Substitutions in a helical minibinder against a bacterial DUF4325 domain-containing protein

The starting design is a 63-residue minibinder with three helices, set against a bacterial DUF4325 domain-containing protein. All structures and outcomes here are computed predictions, and none comes from an experiment.

Target sequence: MRIELKKFGTTLVSRPAGKEAWLAFQPVLKGILQDEKIIVDFDGIVVLTPSWADEFLTPLENNFKGKVKLVNIYNPSVEATLSILDQPPHTHHASRSDNKLSILRTLKCTSQDCQ

Starting binder: MDDDDDELDDLIDDLVIIVVARKGGFTKEEVDQILDAIKKQHDDYDAEDILKILDILIDAIED

Predicted structure:
């Protein structure tokens, strides 16, 4: 079975769009034999983000672990997304944690009296 | 620990793709397209807030 991700679009960013793509794909999954190999084709993708991929690729790999093969992984955003999905949320060093605290402080200071 | 951290984590992860695209030789049009899609997906954040977060991430990653 070959899944051409470009059929869902070339800019795969939105988590709701990823969730919709996964739901729309369910009738196709019912036709796949359990021992059937699945090929996910990234040809034609301009951008892929972790939010979209987490709603589509993560459950796909969970359902068909060891039977999912990824091809045409030439786009840097696709490579970066796959690397992020393969890591636990805390794989970043202190710099990500420090950035997170700085960002939260900035957002909470969007009102007129934040100094 | 907080529910806000989960939403921020998602935004940060998506914005890392912008930094990757800038270094990966994407055109300005491609970067703007990606950023525009990220802004649309994270509608809990104002565009100004997203740009502030991106600036912080660029500074932290390029340091």
């Amino acid at each position: 079975m070959r899944i051409e991700l470009k059929k869902f679009g070339t800019t795969l960013v939105s988590r709701p769009a990823g969730k919709e793509a996964w739901l729309a794909f369910q009738p196709v999954l019912k036709g796949i034999l359990q021992d059937e190999k699945i090929i996910v084709d990234f040809d034609g993708i301009v951008v892929l983000t972790p939010s979209w991929a987490d709603e589509f690729l993560t459950p796909l790999e969970n359902n068909f672990k060891g039977k999912v093969k990824l091809v045409n992984i030439y786009n840097p955003s696709v490579e970066a997304t796959l690397s992020i999905l393969d890591q636990p949320p805390h794989t970043h060093h202190a710099s990500r944690s420090d950035n997170k605290l700085s960002i939260l402080r900035t957002l909470k200071c969007t009102s007129q009296d934040c100094q | 620990m907080d529910d806000d951290d989960d939403e921020l984590d998602d935004l940060i992860d998506d914005l890392v793709i912008i930094v990757v695209a800038r270094k990966g030789g994407f055109t300005k049009e491609e970067v703007d397209q990606i950023l525009d899609a990220i802004k649309k997906q994270h509608d809990d954040y104002d565009a100004e807030d997203i740009l502030k977060i991106l600036d912080i991430l660029i500074d932290a990653i390029e340091d």

Helix 1 of the binder supplies most of the interface. Its I17 rests against target T49, P50, S77 and A80, and its D14 hydrogen-bonds to target S51. Binder D9, D10 and D13 form salt bridges with target K100, R15 and R96, respectively. Helix 2 lies along target V13, S14 and V47, while helix 3 meets target I103 and L107. Each variant is built on the incumbent, the best design up to that point, and compared with it.

1. The binder bearing D13->W/D14->S is predicted to underperform the incumbent, which stays in place. Binder D13 had rested on target P50 and paired with R96, while D14 hydrogen-bonded to target S51 and its backbone. The variant has no reliable pose from which to read new contacts. Tryptophan cannot form the salt bridge and serine has less reach than aspartate, so either could be responsible.

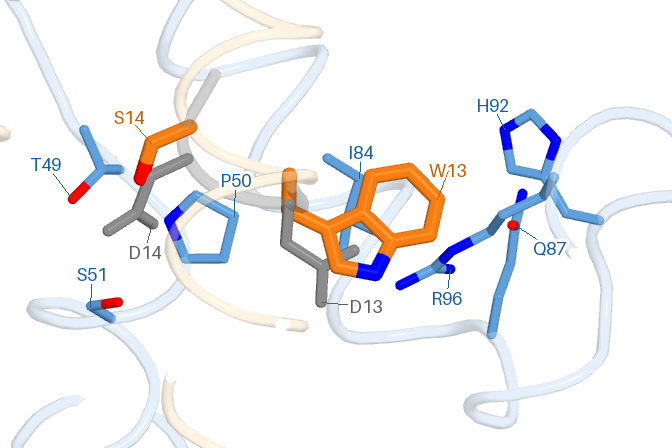
D13->W/D14->S is laid onto the earlier pose near target P50, S51 and R96, with old side chains gray, new ones orange and target residues blue. The close-ups each come from a single predicted structure, whose polar contacts are dashed; some don't hold up in repeat predictions, and the text doesn't count them.

2. In the model, D14->P/F26->Q seems to hurt binding, and the pair is dropped. No dependable placement emerges. Proline removes the carboxylate that bonded to target S51 and tends to break a helix, while glutamine replaces the binder ring that lay against target P76. Both variants that replace D14 lose ground, which suggests its hydrogen bonds matter, though each has a second substitution.

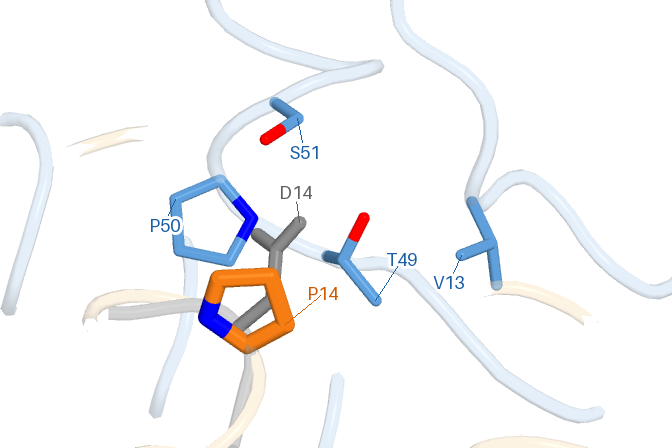
D14->P is laid onto the earlier pose beside target T49, P50 and S51.

3. Variant I61->A/D63->Q gives essentially no change in predicted affinity and is not kept. Both positions are near the binder's C-terminus, and neither holds a lasting contact with the target before or after. Elsewhere, binder V20 loses touch with target P76 at no evident cost.

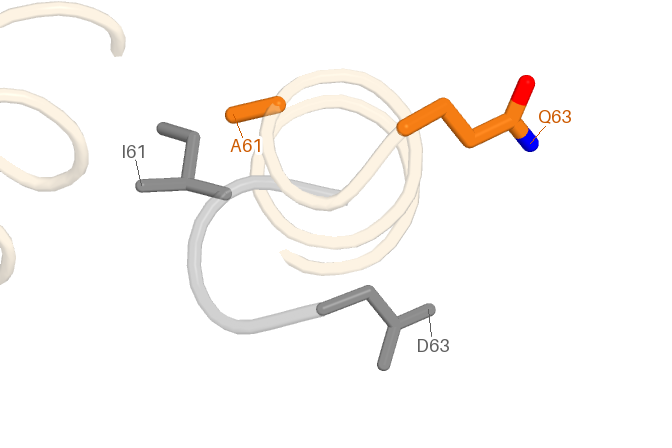
I61->A/D63->Q is shown with no target residue near enough to draw.

4. For D9->Q/A60->L, the prediction is parity, so the incumbent stands. Binder position 9 gives up its salt bridge with target K100, and the glutamine only grazes R96. In helix 3, A60 had brushed target N99, and leucine finds no stable partner. The salt bridge appears dispensable, as charge pairs exposed to water often are.

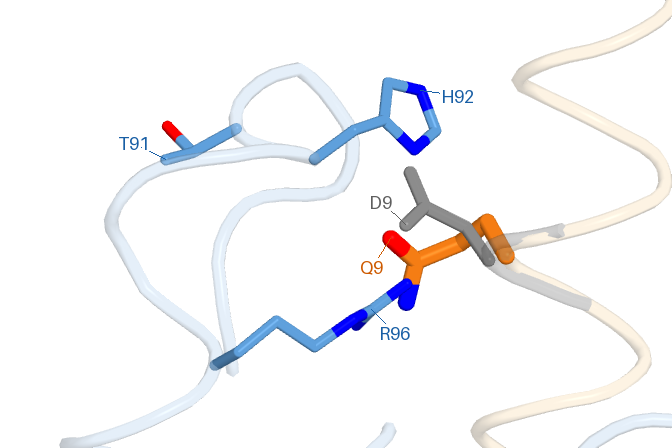
D9->Q is shown near target T91, H92 and R96, with the old binder laid onto the new pose.

5. The binder bearing D4->T/D9->Q is predicted to perform like the incumbent and is set aside. Binder position 4 stays clear of the target with either residue. Q9 again lacks the salt bridge, this time just brushing target P89 and K100, and binder L8 leaves target I103. Seeing parity with a different partner substitution strengthens the inference that the charge on D9 contributes little.

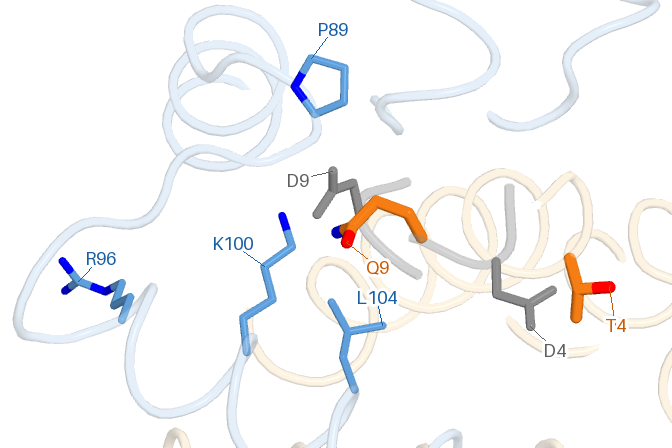
D4->T/D9->Q is shown with target P89, R96, K100 and L104.

6. In the model, A37->I/I61->A seems to help binding, and this variant becomes the incumbent. In binder helix 2, alanine reached only target V13, whereas isoleucine covers V13 and S14. Binder F26 gains target V47, I34 gains V13, and Q41 adds a hydrogen bond to S51, although I17 leaves target S77 and I53 leaves L107. Position 61 remains off the interface. A larger nonpolar side chain against the target's valine is the likelier explanation, since I61->A belongs to a neutral pair in variant 3, but A37->I is never tried alone.

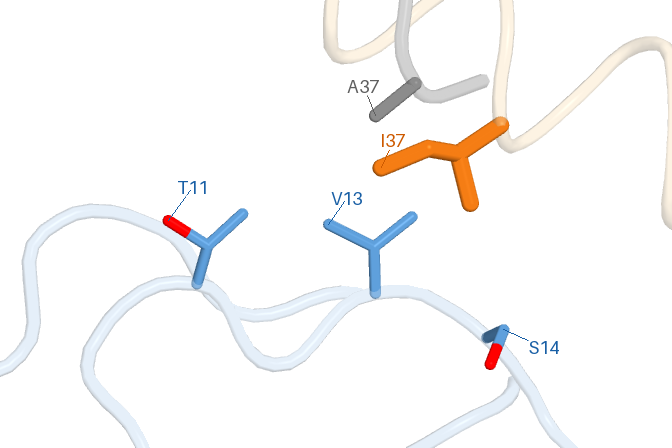
A37->I is shown against target T11, V13 and S14.

7. Variant I17->L brings a loss in predicted affinity and is dropped. Binder I17, in helix 1, had nestled among target T49, P50, A80 and T81. Leucine keeps T49, P50 and A80 but trades T81 for S77 and I84, and the binder shifts. Binder D13 gains a salt bridge with target R15 while leaving P50 and I84, and binder V20 comes off target P76. Because the two side chains are isomers, shape is the probable cause: isoleucine branches nearer the backbone and seems to seat the helix better.

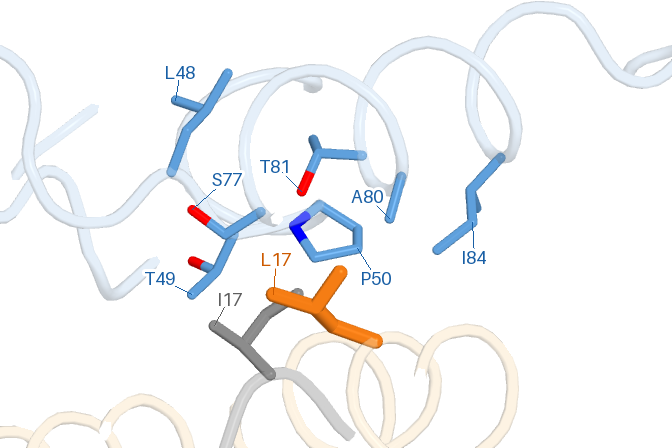
I17->L is shown among target T49, P50, S77, A80, T81 and I84.

8. For Q41->D, the prediction is an affinity gain, and the substitution is carried forward. In binder helix 2, glutamine had lain against target S14 and R15, hydrogen-bonding to the R15 backbone and to S51. Aspartate keeps only the S14 contact and the backbone bond, while binder I53 regains target L107. A short, charged side chain may accept that backbone hydrogen bond more firmly and with less flexibility to lose. The prediction improves even though the residue touches less of the target.

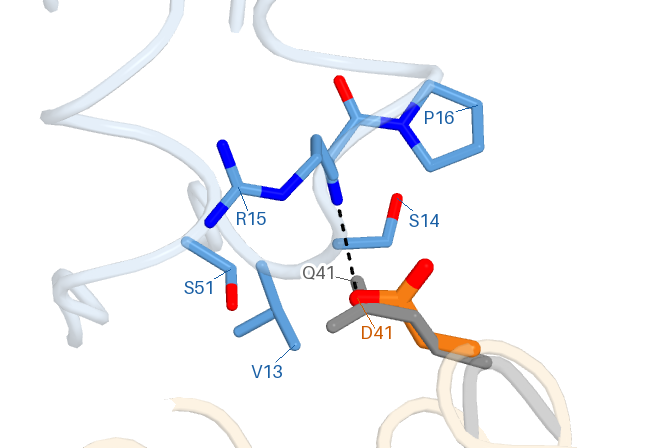
Q41->D is shown beside target S14, R15, P16 and S51.

9. The binder bearing G24->N/D63->Q is predicted to outperform the incumbent and replaces it. Glycine, in the binder loop after helix 1, had no persistent contact, whereas asparagine lies against target P76. Position 63 stays away from the target. The added cover on the proline is a plausible source of the gain, especially as D63->Q belongs to the neutral pair in variant 3, although neither substitution is isolated.

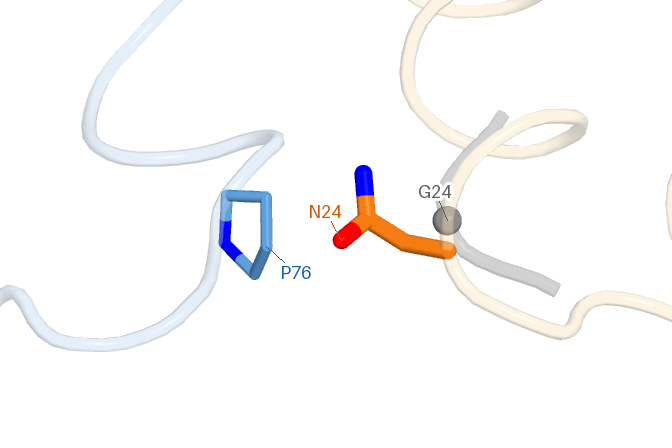
G24->N is shown next to target P76.

10. In the model, D10->Y/D13->L seems to hurt binding severely, and the incumbent is retained. Binder D10 had paired with target R15, and D13 with R96 while also touching P50 and I84. The variant yields no trustworthy pose. It removes both salt bridges and adds bulky, largely nonpolar groups to helix 1, and this result alone cannot separate those effects.

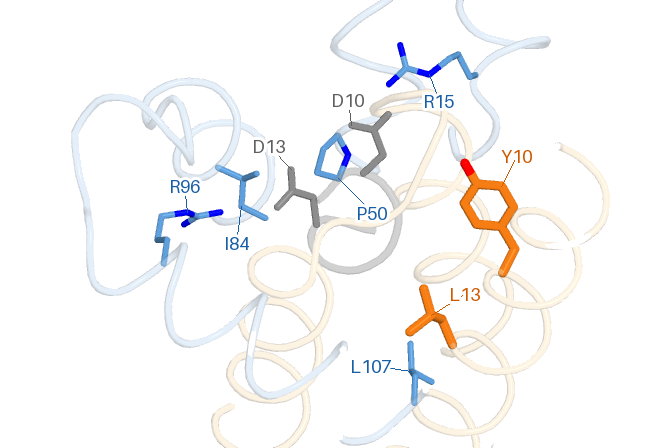
D10->Y/D13->L is laid onto the earlier pose near target R15, P50, I84 and R96.

11. Variant D10->N/D13->A brings a gain in predicted affinity and becomes the incumbent. The same salt bridges disappear: binder N10 only skims target R15 and S51, and A13 keeps just P50. The binder settles differently, bringing its V16 and L57 onto target L107, while its L8, I17 and I53 leave target L104, T81 and I103, respectively. The salt bridges are therefore not required, and variant 10 more likely suffers from the particular residues it introduces. The new pose may benefit from burying less charge or from covering L107.

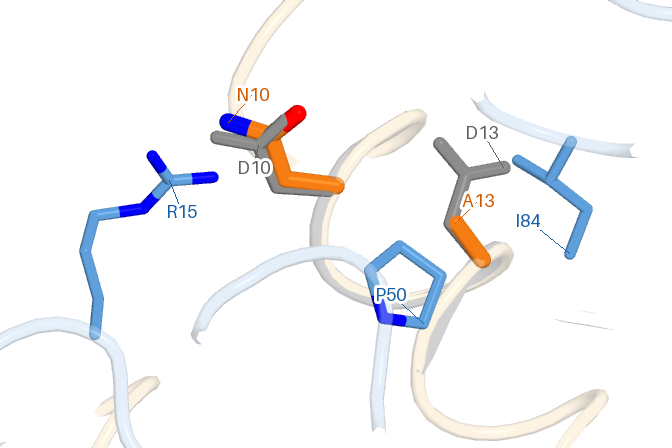
D10->N/D13->A is shown near target R15, P50 and I84, with the old binder laid onto the new pose.

12. For V16->T/D44->K, the prediction is a large affinity loss, and the pair is discarded. Binder V16 had been tucked against target I84, T106 and L107, while loop residue D44 had no regular partner. The variant cannot be placed with confidence. Threonine resembles valine in shape but would put a hydroxyl into a mostly nonpolar patch. The charge reversal at position 44 could also contribute, given the arginines and lysines on this face of the target.

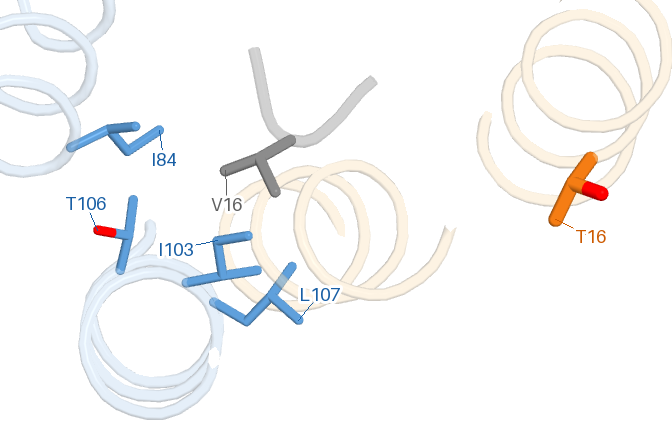
V16->T is laid onto the earlier pose among target I84, I103, T106 and L107.

13. The binder bearing E30->L is predicted to perform like the incumbent and is not adopted. The glutamate in helix 2 held no consistent contact, whereas leucine reaches target V46. Binder I17 and V20 pick up target T81 and A80, but binder F26 loses V46. The leucine may simply take over a contact that the phenylalanine already supplied.

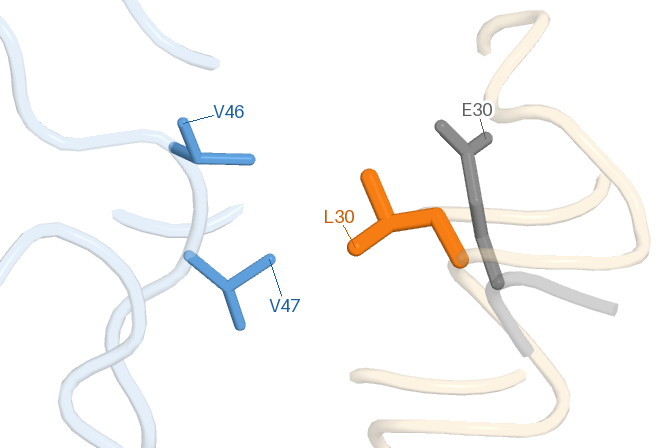
E30->L is shown beside target V46 and V47.

14. In the model, E7->D/I53->R seems to hurt binding, so neither is kept. In this incumbent, both binder positions lack stable target contacts, as do their replacements. Even so, the pose moves and binder V16 comes off target L107. Direct contacts at the substituted sites do not explain the loss. Arginine may disturb how helix 3 fits against the rest of the binder.

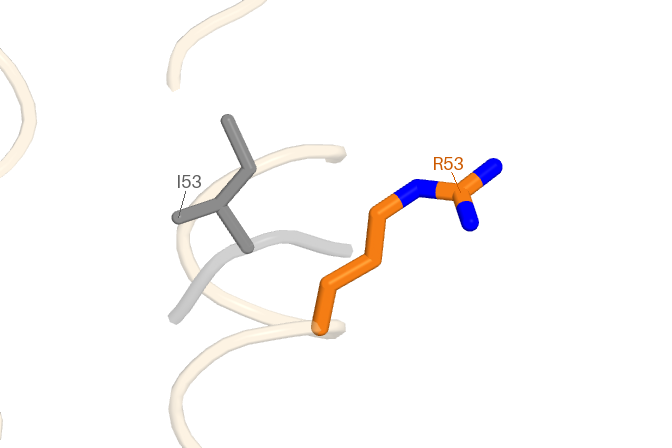
I53->R is shown with the old binder laid onto the new pose and no target residue within drawing range.

15. Variant N10->Q/A13->H leaves predicted affinity about unchanged, and the incumbent stands. Binder Q10 grazes target R15 and S51 just as asparagine did. Histidine keeps target P50 and extends to I84 and I103, without evident benefit. Position 13 can thus accommodate a ring, so size alone is a poor explanation for the earlier results with tryptophan and leucine.

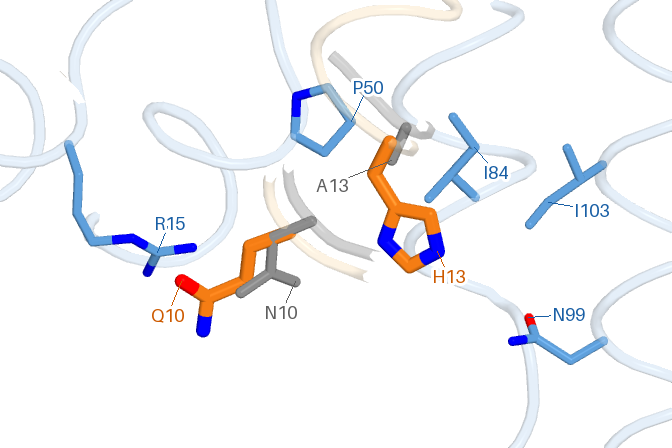
N10->Q/A13->H is shown with target R15, P50, I84 and I103.

16. For K23->M/D41->E, the prediction is an affinity loss, and both are dropped. At the end of binder helix 1, position 23 moves from target T110 to K108. Binder E41 retains target S14 and the R15 backbone bond, adding a salt bridge with R15 and a hydrogen bond to S51. However, the pose shifts, and although binder I17 gains target T81, V16 and L57 both lose L107. Glutamate has the reach of the earlier glutamine and may hold the binder in a less favorable position, but the methionine could equally be responsible.

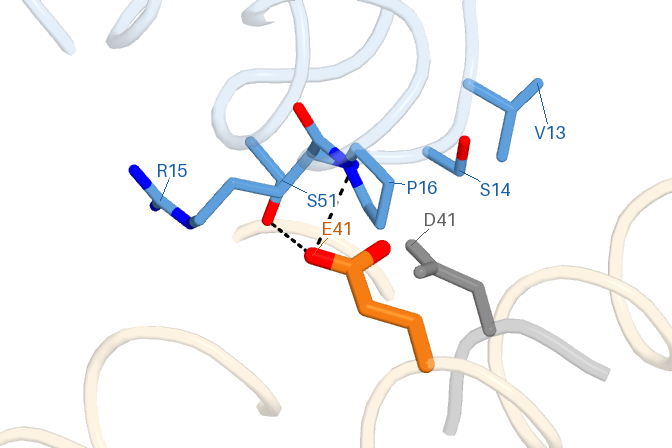
D41->E is shown beside target S14, R15, P16 and S51.

17. The binder bearing Q63->I is predicted to underperform the incumbent, which remains. The binder's terminal glutamine had no sustained contact, and isoleucine only brushes target K108. So faint a contact does not account for the loss. A polar residue may simply suit this chain end better.

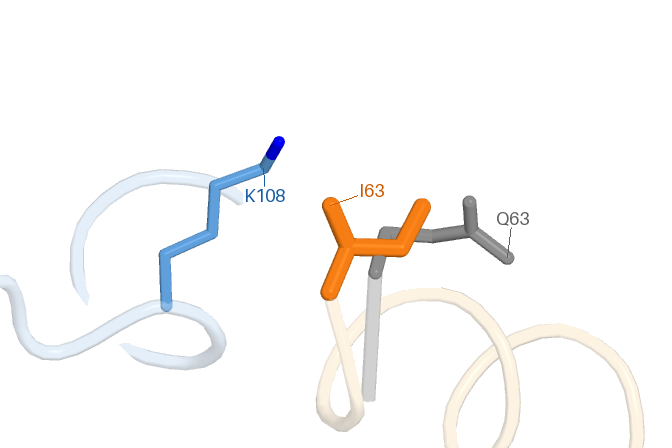
Q63->I is shown near target K108.

18. In the model, D41->P seems to hurt binding severely and is rejected. Binder D41 had rested on target S14 and hydrogen-bonded to the R15 backbone, and with proline no credible pose is found. Proline's side chain cannot make that bond and may also distort helix 2. As a lone substitution, it shows how sensitive this position is.

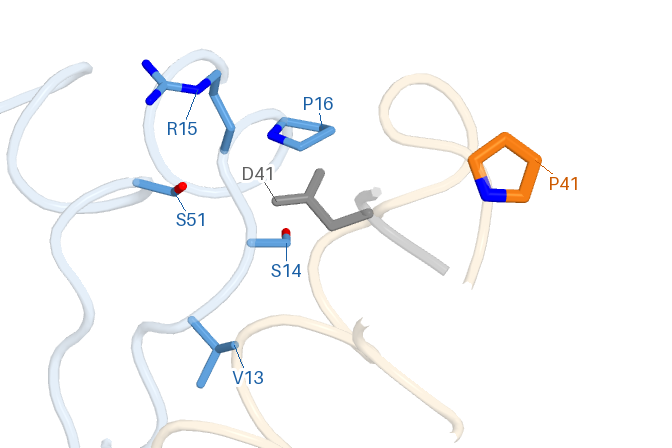
D41->P is laid onto the earlier pose beside target S14, R15, P16 and S51.

The best design overall is variant 11, which carries D10->N/D13->A/G24->N/A37->I/Q41->D/I61->A/D63->Q relative to the start. It is predicted to bind far better than the starting design, and its interface is modelled with confidence.

Final binder: MDDDDDELDNLIADLVIIVVARKNGFTKEEVDQILDIIKKDHDDYDAEDILKILDILIDAAEQ

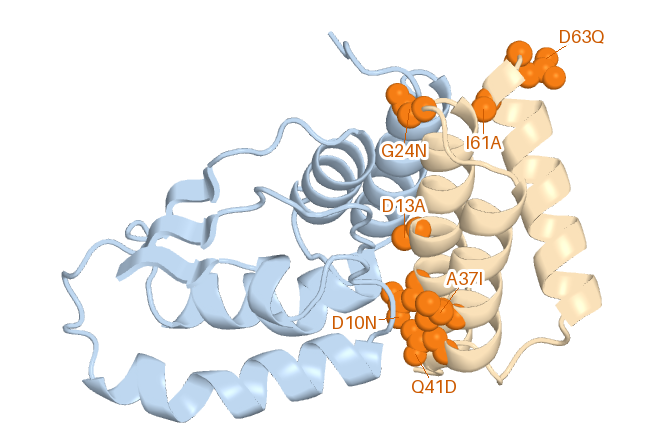
The final complex has the target in pale blue, the binder in pale orange and the side chains that differ from the start as orange spheres.

Against this target, the predictions favor close nonpolar packing anchored by short hydrogen-bonding side chains. Binder position 17 prefers isoleucine to leucine against target T49, P50 and A80, and position 41 does best with aspartate at the R15 backbone. Evidence from paired substitutions supports keeping D14 on target S51, a nonpolar V16 on I84 and L107, and I37 on V13 and S14. Binder V20 and N24 cover target P76, F26 and I34 cover V47, and L57 joins V16 on L107, although these are not individually tested.

The predictions also favor modest, uncharged residues at binder positions 10 and 13, either asparagine with alanine or glutamine with histidine, and a polar residue at 63. They disfavor proline at 41 and the tyrosine and leucine pair at 10 and 13, and they counsel caution with a polar residue at 16 or a charge at 53. Salt bridges to target R15, R96 and K100 appear optional, and extra contacts are a poor trade when the binder slides off target L107.